Side-chain edits to a minibinder for a Paenibacillus barstar family protein

A phenylalanine on a strand of the target, flanked by a helix bearing glutamates and valines, is the most distinctive residue of the site studied here. The target is a barstar family protein from Paenibacillus, possibly one domain of it, and the binder is a helical miniprotein of 87 residues. Nothing was measured: every structure and every effect on binding is computed.

Target sequence: MMNISYLSISQFDETEFSVVLKEINKNTSEVFLLNGSNISNKYSFFKKVSSILPQDPPLIGDNLDAFIDSISGGFLECESQKLYILWTHVDIMAKNDPENYKLIIECFNDVVMRTAKEEKELSVFLFGSEASL

Starting binder: MSREEIYLAVFKFIVSQYFDGRISAEKAEEKLARLFRQLEDVPGKKEVIELMLDYLERRYGIIAELLEGFSREELDRLVEYIISVGQ

The two are predicted to dock like this:
């Protein structure tokens, strides 16, 4: 198995956010912004995701397997074929809850793989310092 | 292939910030190394790097030769070369 956690997810510096967003806007796509300034742990992550990301079925609780299923289902119902998640200030969670941060990144890789099987291109971009890895 | 265009745009941004004196050599080196590390497994890596080299030549007159492999070692040397030109 190729470990797609590294290949499917890109990390940029926070100062590069405007450049990345500008390039995305040149294409017809859907963009989901996860403002990470208020995401410090697993619970705050799930609270933010529940309000921002599409879900089918609705996401209840903080189960990571249910997260993969729910978010993948939601993205498959999106009309756009190019989908972007932009998660800013990732250093906050990476420093405060590193174990769950890594598990969530792995879950996003699973979601990316599932959407790719249905011919949708999901990109997950993380904005933070080099130390957040 | 959407990530390729984004990587090129980010490369241009980092390099311009470095040559404009807005970021340090150490910061530019860290950002460029991270960018190239993430390119390692991108299918269009060769095409993206060739566009990056074209940008360096057209914008800054910098001519860098990479052998056909575009190996990690060659990319590391490219980063060092870019940094050295700006010092």
């Amino acid at each position: 198995m190729m470990n797609i956690s590294y290949l499917s997810i890109s990390q940029f510096d926070e100062t590069e956010f405007s450049v990345v967003l500008k390039e995305i806007n040149k294409n017809t796509s859907e963009v989901f912004l996860l403002n990470g300034s208020n995401i410090s742990n697993k619970y705050s992550f799930f609270k933010k995701v529940s309000s921002i990301l599409p879900q089918d079925p609705p996401l209840i609780g903080d189960n990571l397997d249910a997260f993969i299923d729910s978010i993948s289902g939601g993205f498959l119902e999106c009309e756009s074929q190019k989908l972007y998640i932009l998660w800013t200030h990732v250093d906050i969670m990476a420093k405060n809850d590193p174990e769950n941060y890594k598990l969530i990144i792995e879950c996003f890789n699973d979601v990316v793989m599932r959407t790719a099987k249905e011919e949708k291109e999901l990109s997950v971009f993380l904005f933070g310092s080099e130390a957040s890895l | 292939m959407s990530r390729e265009e984004i990587y090129l745009a980010v490369f241009k941004f980092i390099v311009s910030q470095y040559f404009d004196g807005r970021i340090s050599a150490e910061k530019a080196e860290e950002k460029l190394a991270r960018l190239f590390r993430q390119l390692e497994d991108v299918p269009g890596k060769k095409e993206v790097i060739e566009l990056m080299l074209d940008y360096l030549e057209r914008r800054y007159g910098i001519i860098a030769e990479l052998l056909e492999g575009f190996s990690r070692e060659e990319l590391d040397r490219l980063v060092e070369y870019i940094i050295s030109v700006g010092q």

In the starting model, the binder's first helix lays Ile6, Tyr7 and Val10 against that phenylalanine, target Phe12. Its second helix supplies polar contacts, including salt bridges from Lys31 to target Asp13 and Glu16. All edits are to the binder, and each variant is made from and compared with the running best, initially the starting design.

1. Glu40→Arg + Gly44→Asn is predicted to do essentially nothing to binding. Position 40, in the second helix, and position 44, in the following loop, make no lasting contact with the target before or after, which probably explains why even a charge reversal passes unnoticed. Elsewhere, binder Arg3 settles against target Ser8 and binder Ile6 leaves target Glu23. Neither edit is kept.

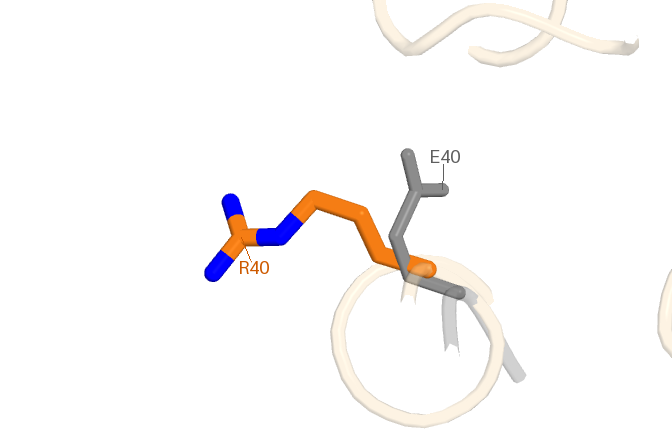
Glu40→Arg, with no target residue near enough to draw; close-ups show the old side chain in gray, the new one in orange and target residues in blue. Throughout, dashed lines are the polar contacts of just the one model drawn; a bond that most other predictions lack is treated as absent in the text.

2. Phe13→Leu is a predicted loss for binding. In the first helix, leucine rests on target Glu16 and Val19 just as phenylalanine does, and binder Pro43 gains a contact with target Leu7. The smaller side chain may cover this patch less fully, but the contacts themselves do not account for the loss. Phe13 stays.

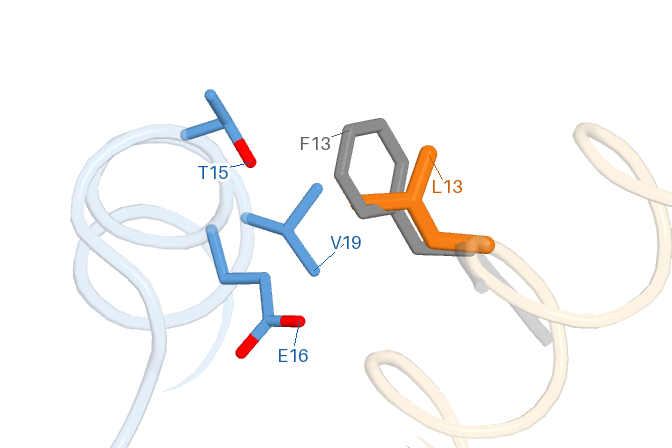
Phe13→Leu beside target Thr15, Glu16 and Val19.

3. For the binder carrying Phe13→Gln + Asp41→Trp, the modelled association is on par with the running best. Gln13 keeps target Val19 and exchanges packing on Glu16 for a hydrogen bond to the backbone of target Thr15. Trp41, in the second helix, loses the aspartate's contact with target Leu7, while binder Met1 reaches target Glu23. The new hydrogen bond may compensate for the missing ring, although the paired edits cannot be separated. The starting design remains the running best.

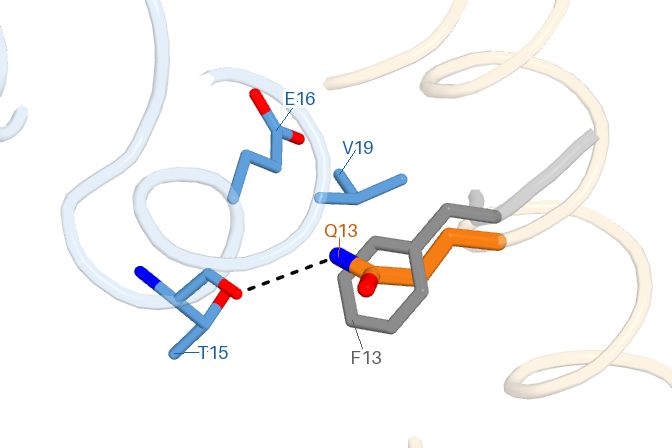
Phe13→Gln beside target Thr15, Glu16 and Val19.

4. The predicted verdict on Tyr7→Phe + Ala9→Arg + Phe13→Thr + Asp41→Asn is that binding is much worsened. The variant cannot be placed reliably on the target, so only the former contacts are known. Binder Tyr7 hydrogen-bonds to target Ser10 and lies on Phe12, Ala9 sits against target Glu23, Phe13 covers target Glu16 and Val19, and Asp41 meets target Leu7. Much of the first helix's binding face changes at once, and no single edit can be blamed. All are discarded.

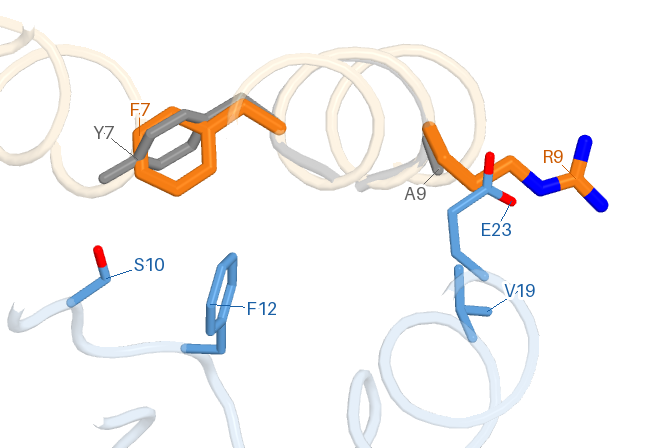
Tyr7→Phe and Ala9→Arg with target Ser10, Phe12, Val19 and Glu23.

5. The interaction made by the Arg3→Ala variant is expected to lose much of its strength against the running best. Arg3, near the start of the first helix, donates a hydrogen bond to the backbone of target Leu7. Alanine has neither the reach nor the donor groups to do so, and no dependable binding arrangement emerges. Since the edit stands alone, the long side chain plausibly helps to hold this end of the helix in place. Arg3 is retained.

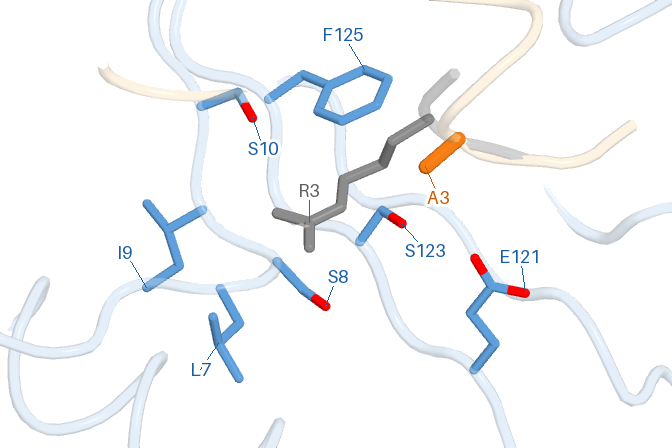
Arg3→Ala with target Leu7, Ser8, Ile9, Ser10, Glu121, Ser123 and Phe125.

6. Ala9→Leu + Phe13→Thr + Lys31→Gln + Arg37→Gln sharply reduces predicted binding. The placement of the binder is again uncertain. Neutral glutamine cannot reproduce the salt bridges from Lys31 to target Asp13 and Glu16, and the hydrogen bond to target Thr15 is also at risk. Leu9 adds bulk beside target Glu23, and Thr13 removes a ring from the interface, whereas Arg37 only grazes target Tyr6. Lost charge pairing and altered packing are both possible causes, and the variant is dropped.

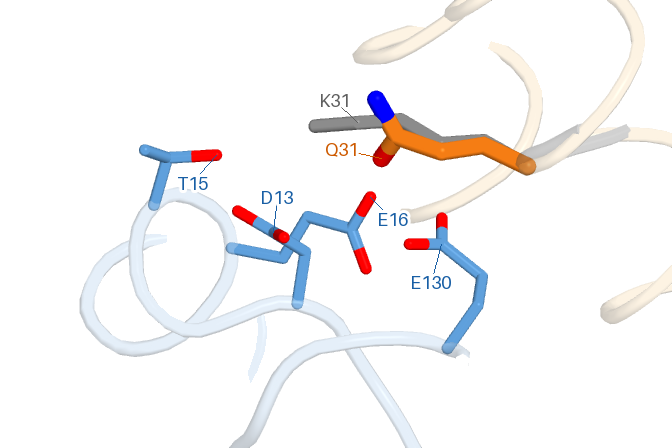
Lys31→Gln, superposed on the earlier design's pose, with target Asp13, Thr15, Glu16 and Glu130.

7. Glu5→Trp + Ala9→Arg + Val10→Gly + Arg37→Met is a large predicted loss for binding. No trustworthy model of the complex results. Trp5 removes an acid that lies close to target Glu23, but it and Arg9 both put large groups beside that residue. Gly10 gives up the side chain that contacts target Phe12 and Glu16, and glycine also tends to weaken helices. Met37 affects only a marginal contact. These effects cannot be disentangled, and none of the edits is kept.

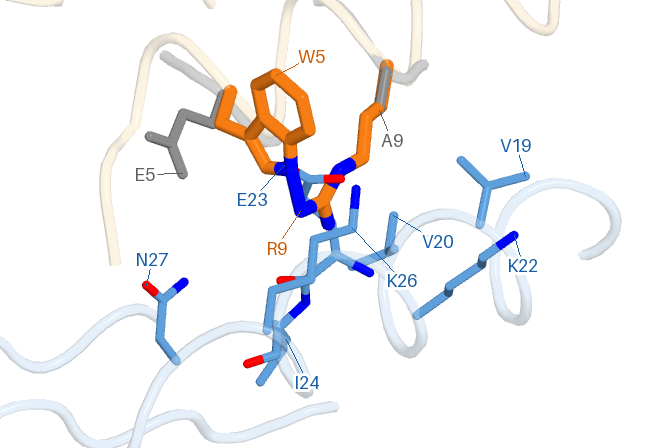
Ala9→Arg and Glu5→Trp, overlaid on the earlier design's pose, with target Val19, Val20, Lys22, Glu23, Ile24, Lys26 and Asn27.

8. For the binder carrying Glu30→Arg, the computed association is favored over the running best. The glutamate, in the second helix, has no stable partner on the target, whereas arginine lies against target Glu130 and forms a salt bridge with it. A long cationic side chain suits this acidic edge of the site, and the improved charge match is the likely source of the gain. This variant becomes the running best.

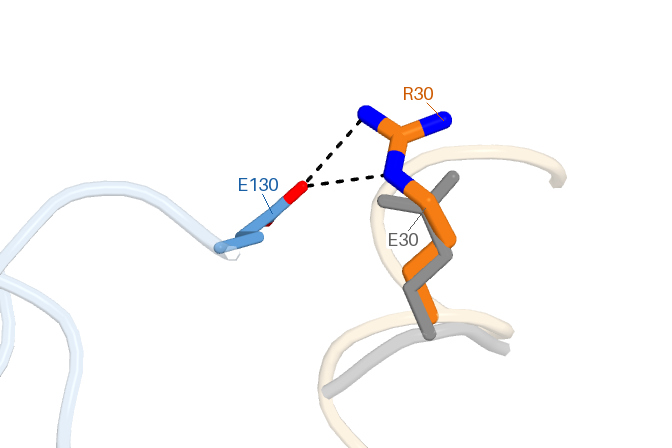
Glu30→Arg with target Glu130.

9. The predicted verdict on Phe36→Ile + Val42→Leu is that binding is improved. Neither new residue touches the target consistently: position 36, in the second helix, makes no steady contact either way, and loop position 42 loses a glancing one with target Leu7. However, binder Leu35 now packs against target Phe12, while binder Lys31 loses its salt bridge to target Glu16. Repacking within the binder may bring the second helix into better contact with the ring, though this is an indirect inference. Both edits are carried forward.

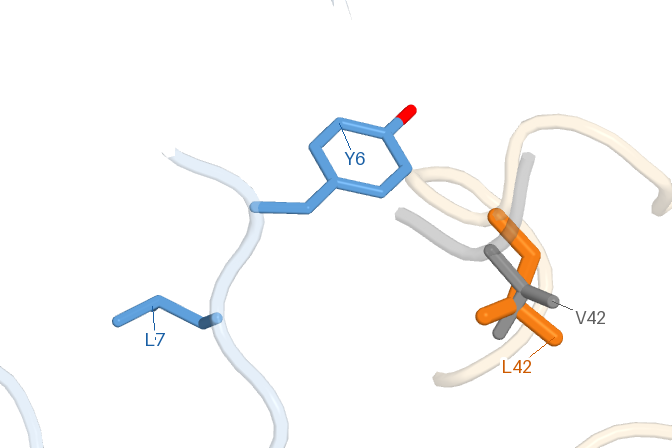
Val42→Leu with target Tyr6 and Leu7.

10. The interaction made by the Ser2→Lys + Arg34→Thr variant is predicted to be far weaker than that of the running best. Binder Ser2 hydrogen-bonds to target Tyr84 and Glu121. Arg34, in the second helix, lies on target Phe12 and hydrogen-bonds to the backbone of Phe12 and Gly128. Threonine is probably too short to span these partners, and lysine may fit poorly in the serine's place. With no reliable complex to inspect, either could be responsible, and both are rejected.

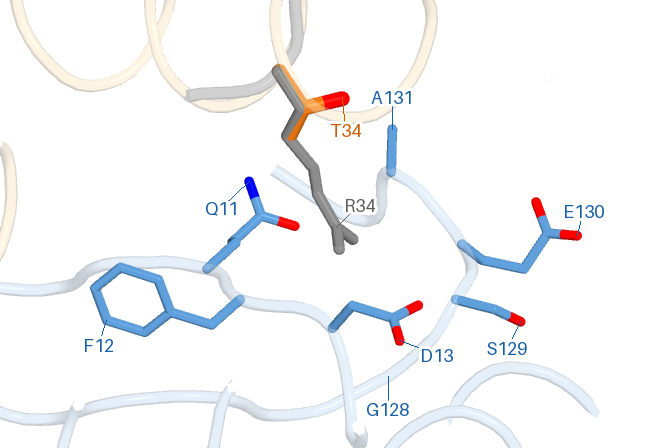
Arg34→Thr, placed on the earlier design's pose, with target Gln11, Phe12, Asp13, Gly128, Ser129, Glu130 and Ala131.

11. Arg3→Leu does essentially nothing to predicted binding relative to the running best. The binder nevertheless adopts a different pose. Arginine hydrogen-bonds to target Ser8 and the backbone of Leu7, whereas leucine, which has no side-chain donor, rests on target Ser37 and His89. The result therefore does not show that leucine can do the arginine's job. Together with the alanine variant, it suggests that Arg3 helps to specify where the binder sits. The edit is not adopted.

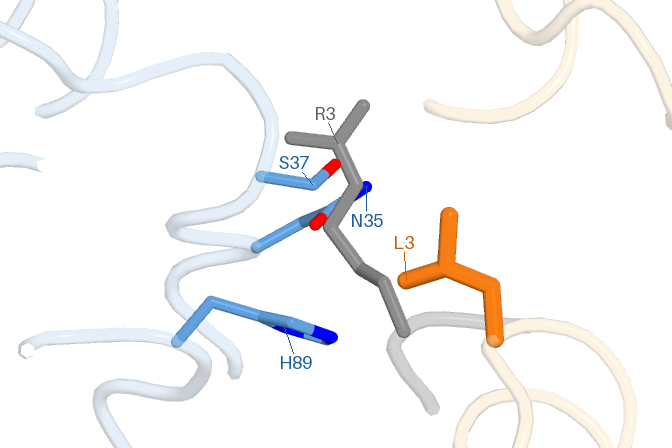
Arg3→Leu, with the old binder laid onto the new pose, beside target Asn35, Ser37 and His89.

12. Phe13→Glu + Asp41→Ala + Leu67→Pro + Leu75→His is a large loss for modelled binding. Glu13 only brushes target Val19 and no longer packs on Glu16, whose charge it shares. Ala41 trades packing on target Tyr6 for faint contacts with Ser5, Tyr6 and Ser8. Position 67, in a loop, and position 75, in the fourth helix, do not engage the target but could affect the binder's fold. Binder Arg3 gains target Phe125 and binder Lys31 regains target Glu16, evidently without offsetting the loss. The running best stands.

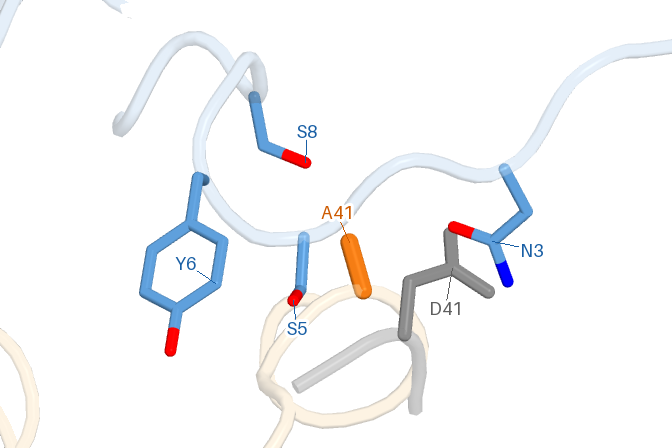
Asp41→Ala with target Asn3, Ser5, Tyr6 and Ser8.

13. For the binder carrying Ala9→Ile + Pro43→Met, the predicted association is strongly disfavored relative to the running best. Isoleucine contacts target Glu23 as alanine does, and loop position 43 has no persistent partner with either residue, so the contacts offer no explanation. A branched side chain may crowd the interface, or the loop may depend on proline's rigidity. Neither edit is retained.

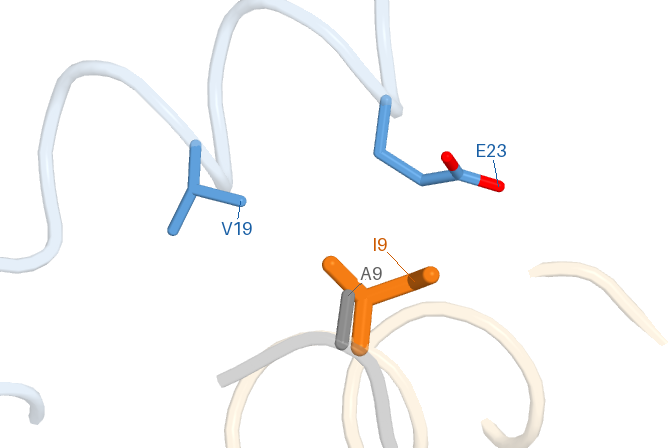
Ala9→Ile with target Val19 and Glu23.

14. The predicted verdict on Glu5→Arg + Tyr7→Phe + Leu35→Ile + Leu67→Pro is that binding is improved. Arg5 replaces a like-charge approach to target Glu23 with a salt bridge. Phe7 loses the hydrogen bond to target Ser10 but still packs on Ser10 and Phe12, and binder Arg3 now hydrogen-bonds to that serine. Ile35 stays on target Phe12, and Pro67 remains out of contact. Binder Arg34 gains a salt bridge to target Glu16 and a hydrogen bond to the Gln11 backbone, while binder Ile14 leaves Glu16. The charge reversal is an appealing explanation, but it is not tested alone. All four edits enter the running best.

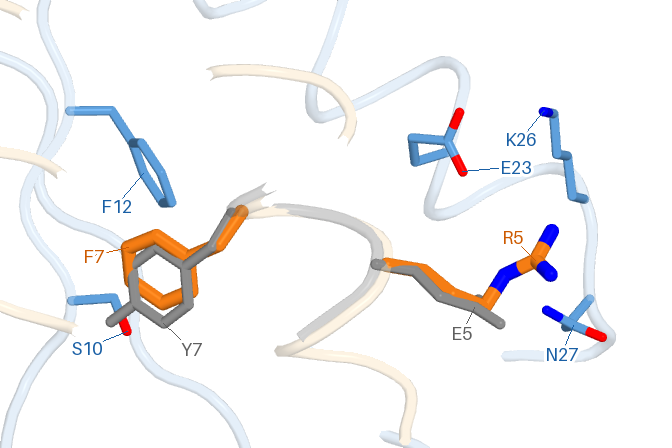
Tyr7→Phe and Glu5→Arg with target Ser10, Phe12, Glu23, Lys26 and Asn27.

15. The interaction made by the Val10→Ala + Ile35→Leu + Tyr55→Arg + Pro67→Ala variant is computed to fall far short of the running best. Its position on the target is unresolved. Alanine shortens the side chain that lies on target Phe12 and Glu16, which may leave a gap. Leu35 is a less likely cause, since it packs on the same ring in an earlier running best. Tyr55, in the third helix, and Pro67 have no regular target contact, though effects on folding cannot be excluded. The edits are discarded.

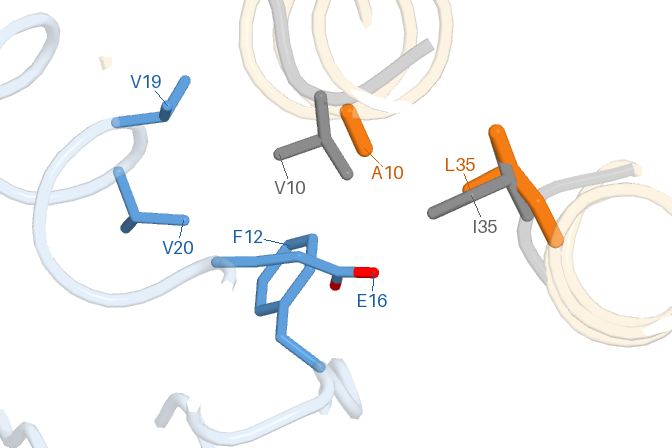
Val10→Ala and Ile35→Leu, superposed on the earlier design's pose, with target Phe12, Glu16, Val19 and Val20.

16. Ala9→Glu + Phe13→Gln + Tyr18→Phe + Ile35→Leu greatly reduces predicted binding. Glu9 places a negative charge against target Glu23, and Gln13 keeps target Val19 but loses Glu16. Leu35 still meets target Phe12, and position 18, in the first helix, makes no steady contact. Binder Arg34 gives up target Glu16 and the Gln11 backbone for the backbone of Phe12 and Gly128, while binder Lys31 gains a hydrogen bond to target Thr15. Repulsion at position 9 is a reasonable suspect, as Gln13 and Leu35 are each tolerated in other designs. The running best is unchanged.

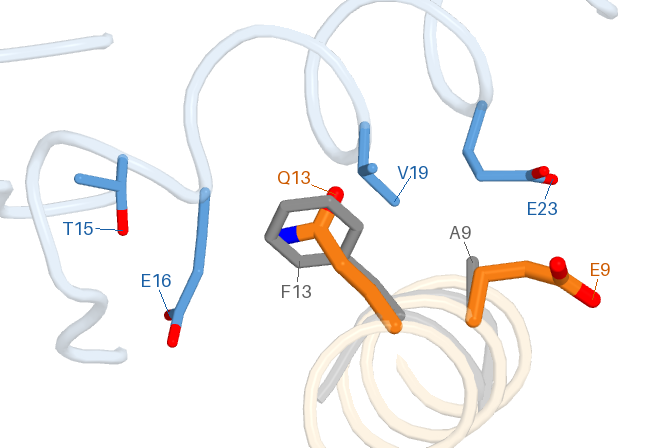
Phe13→Gln and Ala9→Glu with target Thr15, Glu16, Val19 and Glu23.

The best design overall is variant 14, which differs from the start by Glu5→Arg + Tyr7→Phe + Glu30→Arg + Leu35→Ile + Phe36→Ile + Val42→Leu + Leu67→Pro. It is predicted to bind far better than the starting design, and its interface is modelled with confidence.

Final binder: MSRERIFLAVFKFIVSQYFDGRISAEKAERKLARIIRQLEDLPGKKEVIELMLDYLERRYGIIAELPEGFSREELDRLVEYIISVGQ

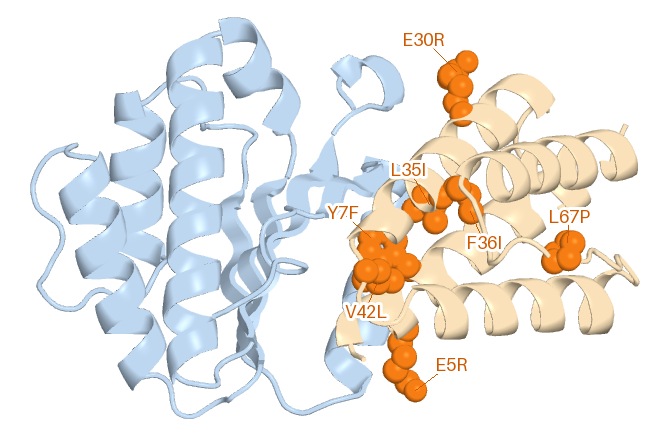
The final complex, with the target in pale blue, the binder in pale orange and side chains that differ from the start as orange spheres.

The predictions favor a nonpolar cluster around target Phe12, formed by binder Ile6, Phe7, Val10 and Ile35, with Ile6 also reaching target Val20 and Phe125. Binder Phe13 extends this cover over target Glu16 and Val19. Leucine serves less well there, while glutamine is tolerated in one combination.

Around this cluster, the predictions favor long cationic side chains facing the target's acids. Binder Arg5 pairs with target Glu23, Lys31 with target Asp13 and Glu130, and Arg34 with target Glu16 and Glu130. Arg30 is the only edit to give a gain alone, although its own salt bridge does not persist in the final model. Hydrogen bonds complete the interface, from binder Arg3 to target Ser10 and the Ser5 backbone, from binder Arg34 and Gln38 to the target Gln11 backbone, and from binder Ser2 to target Lys82.

The same predictions argue against replacing binder Arg3 with a nonpolar residue, which leaves the pose uncertain or altered. More tentatively, because these changes occur only alongside others, they argue against enlarging binder Ala9, shrinking Val10, removing the charge of Lys31 or Arg34, or placing acids beside target Glu16 and Glu23.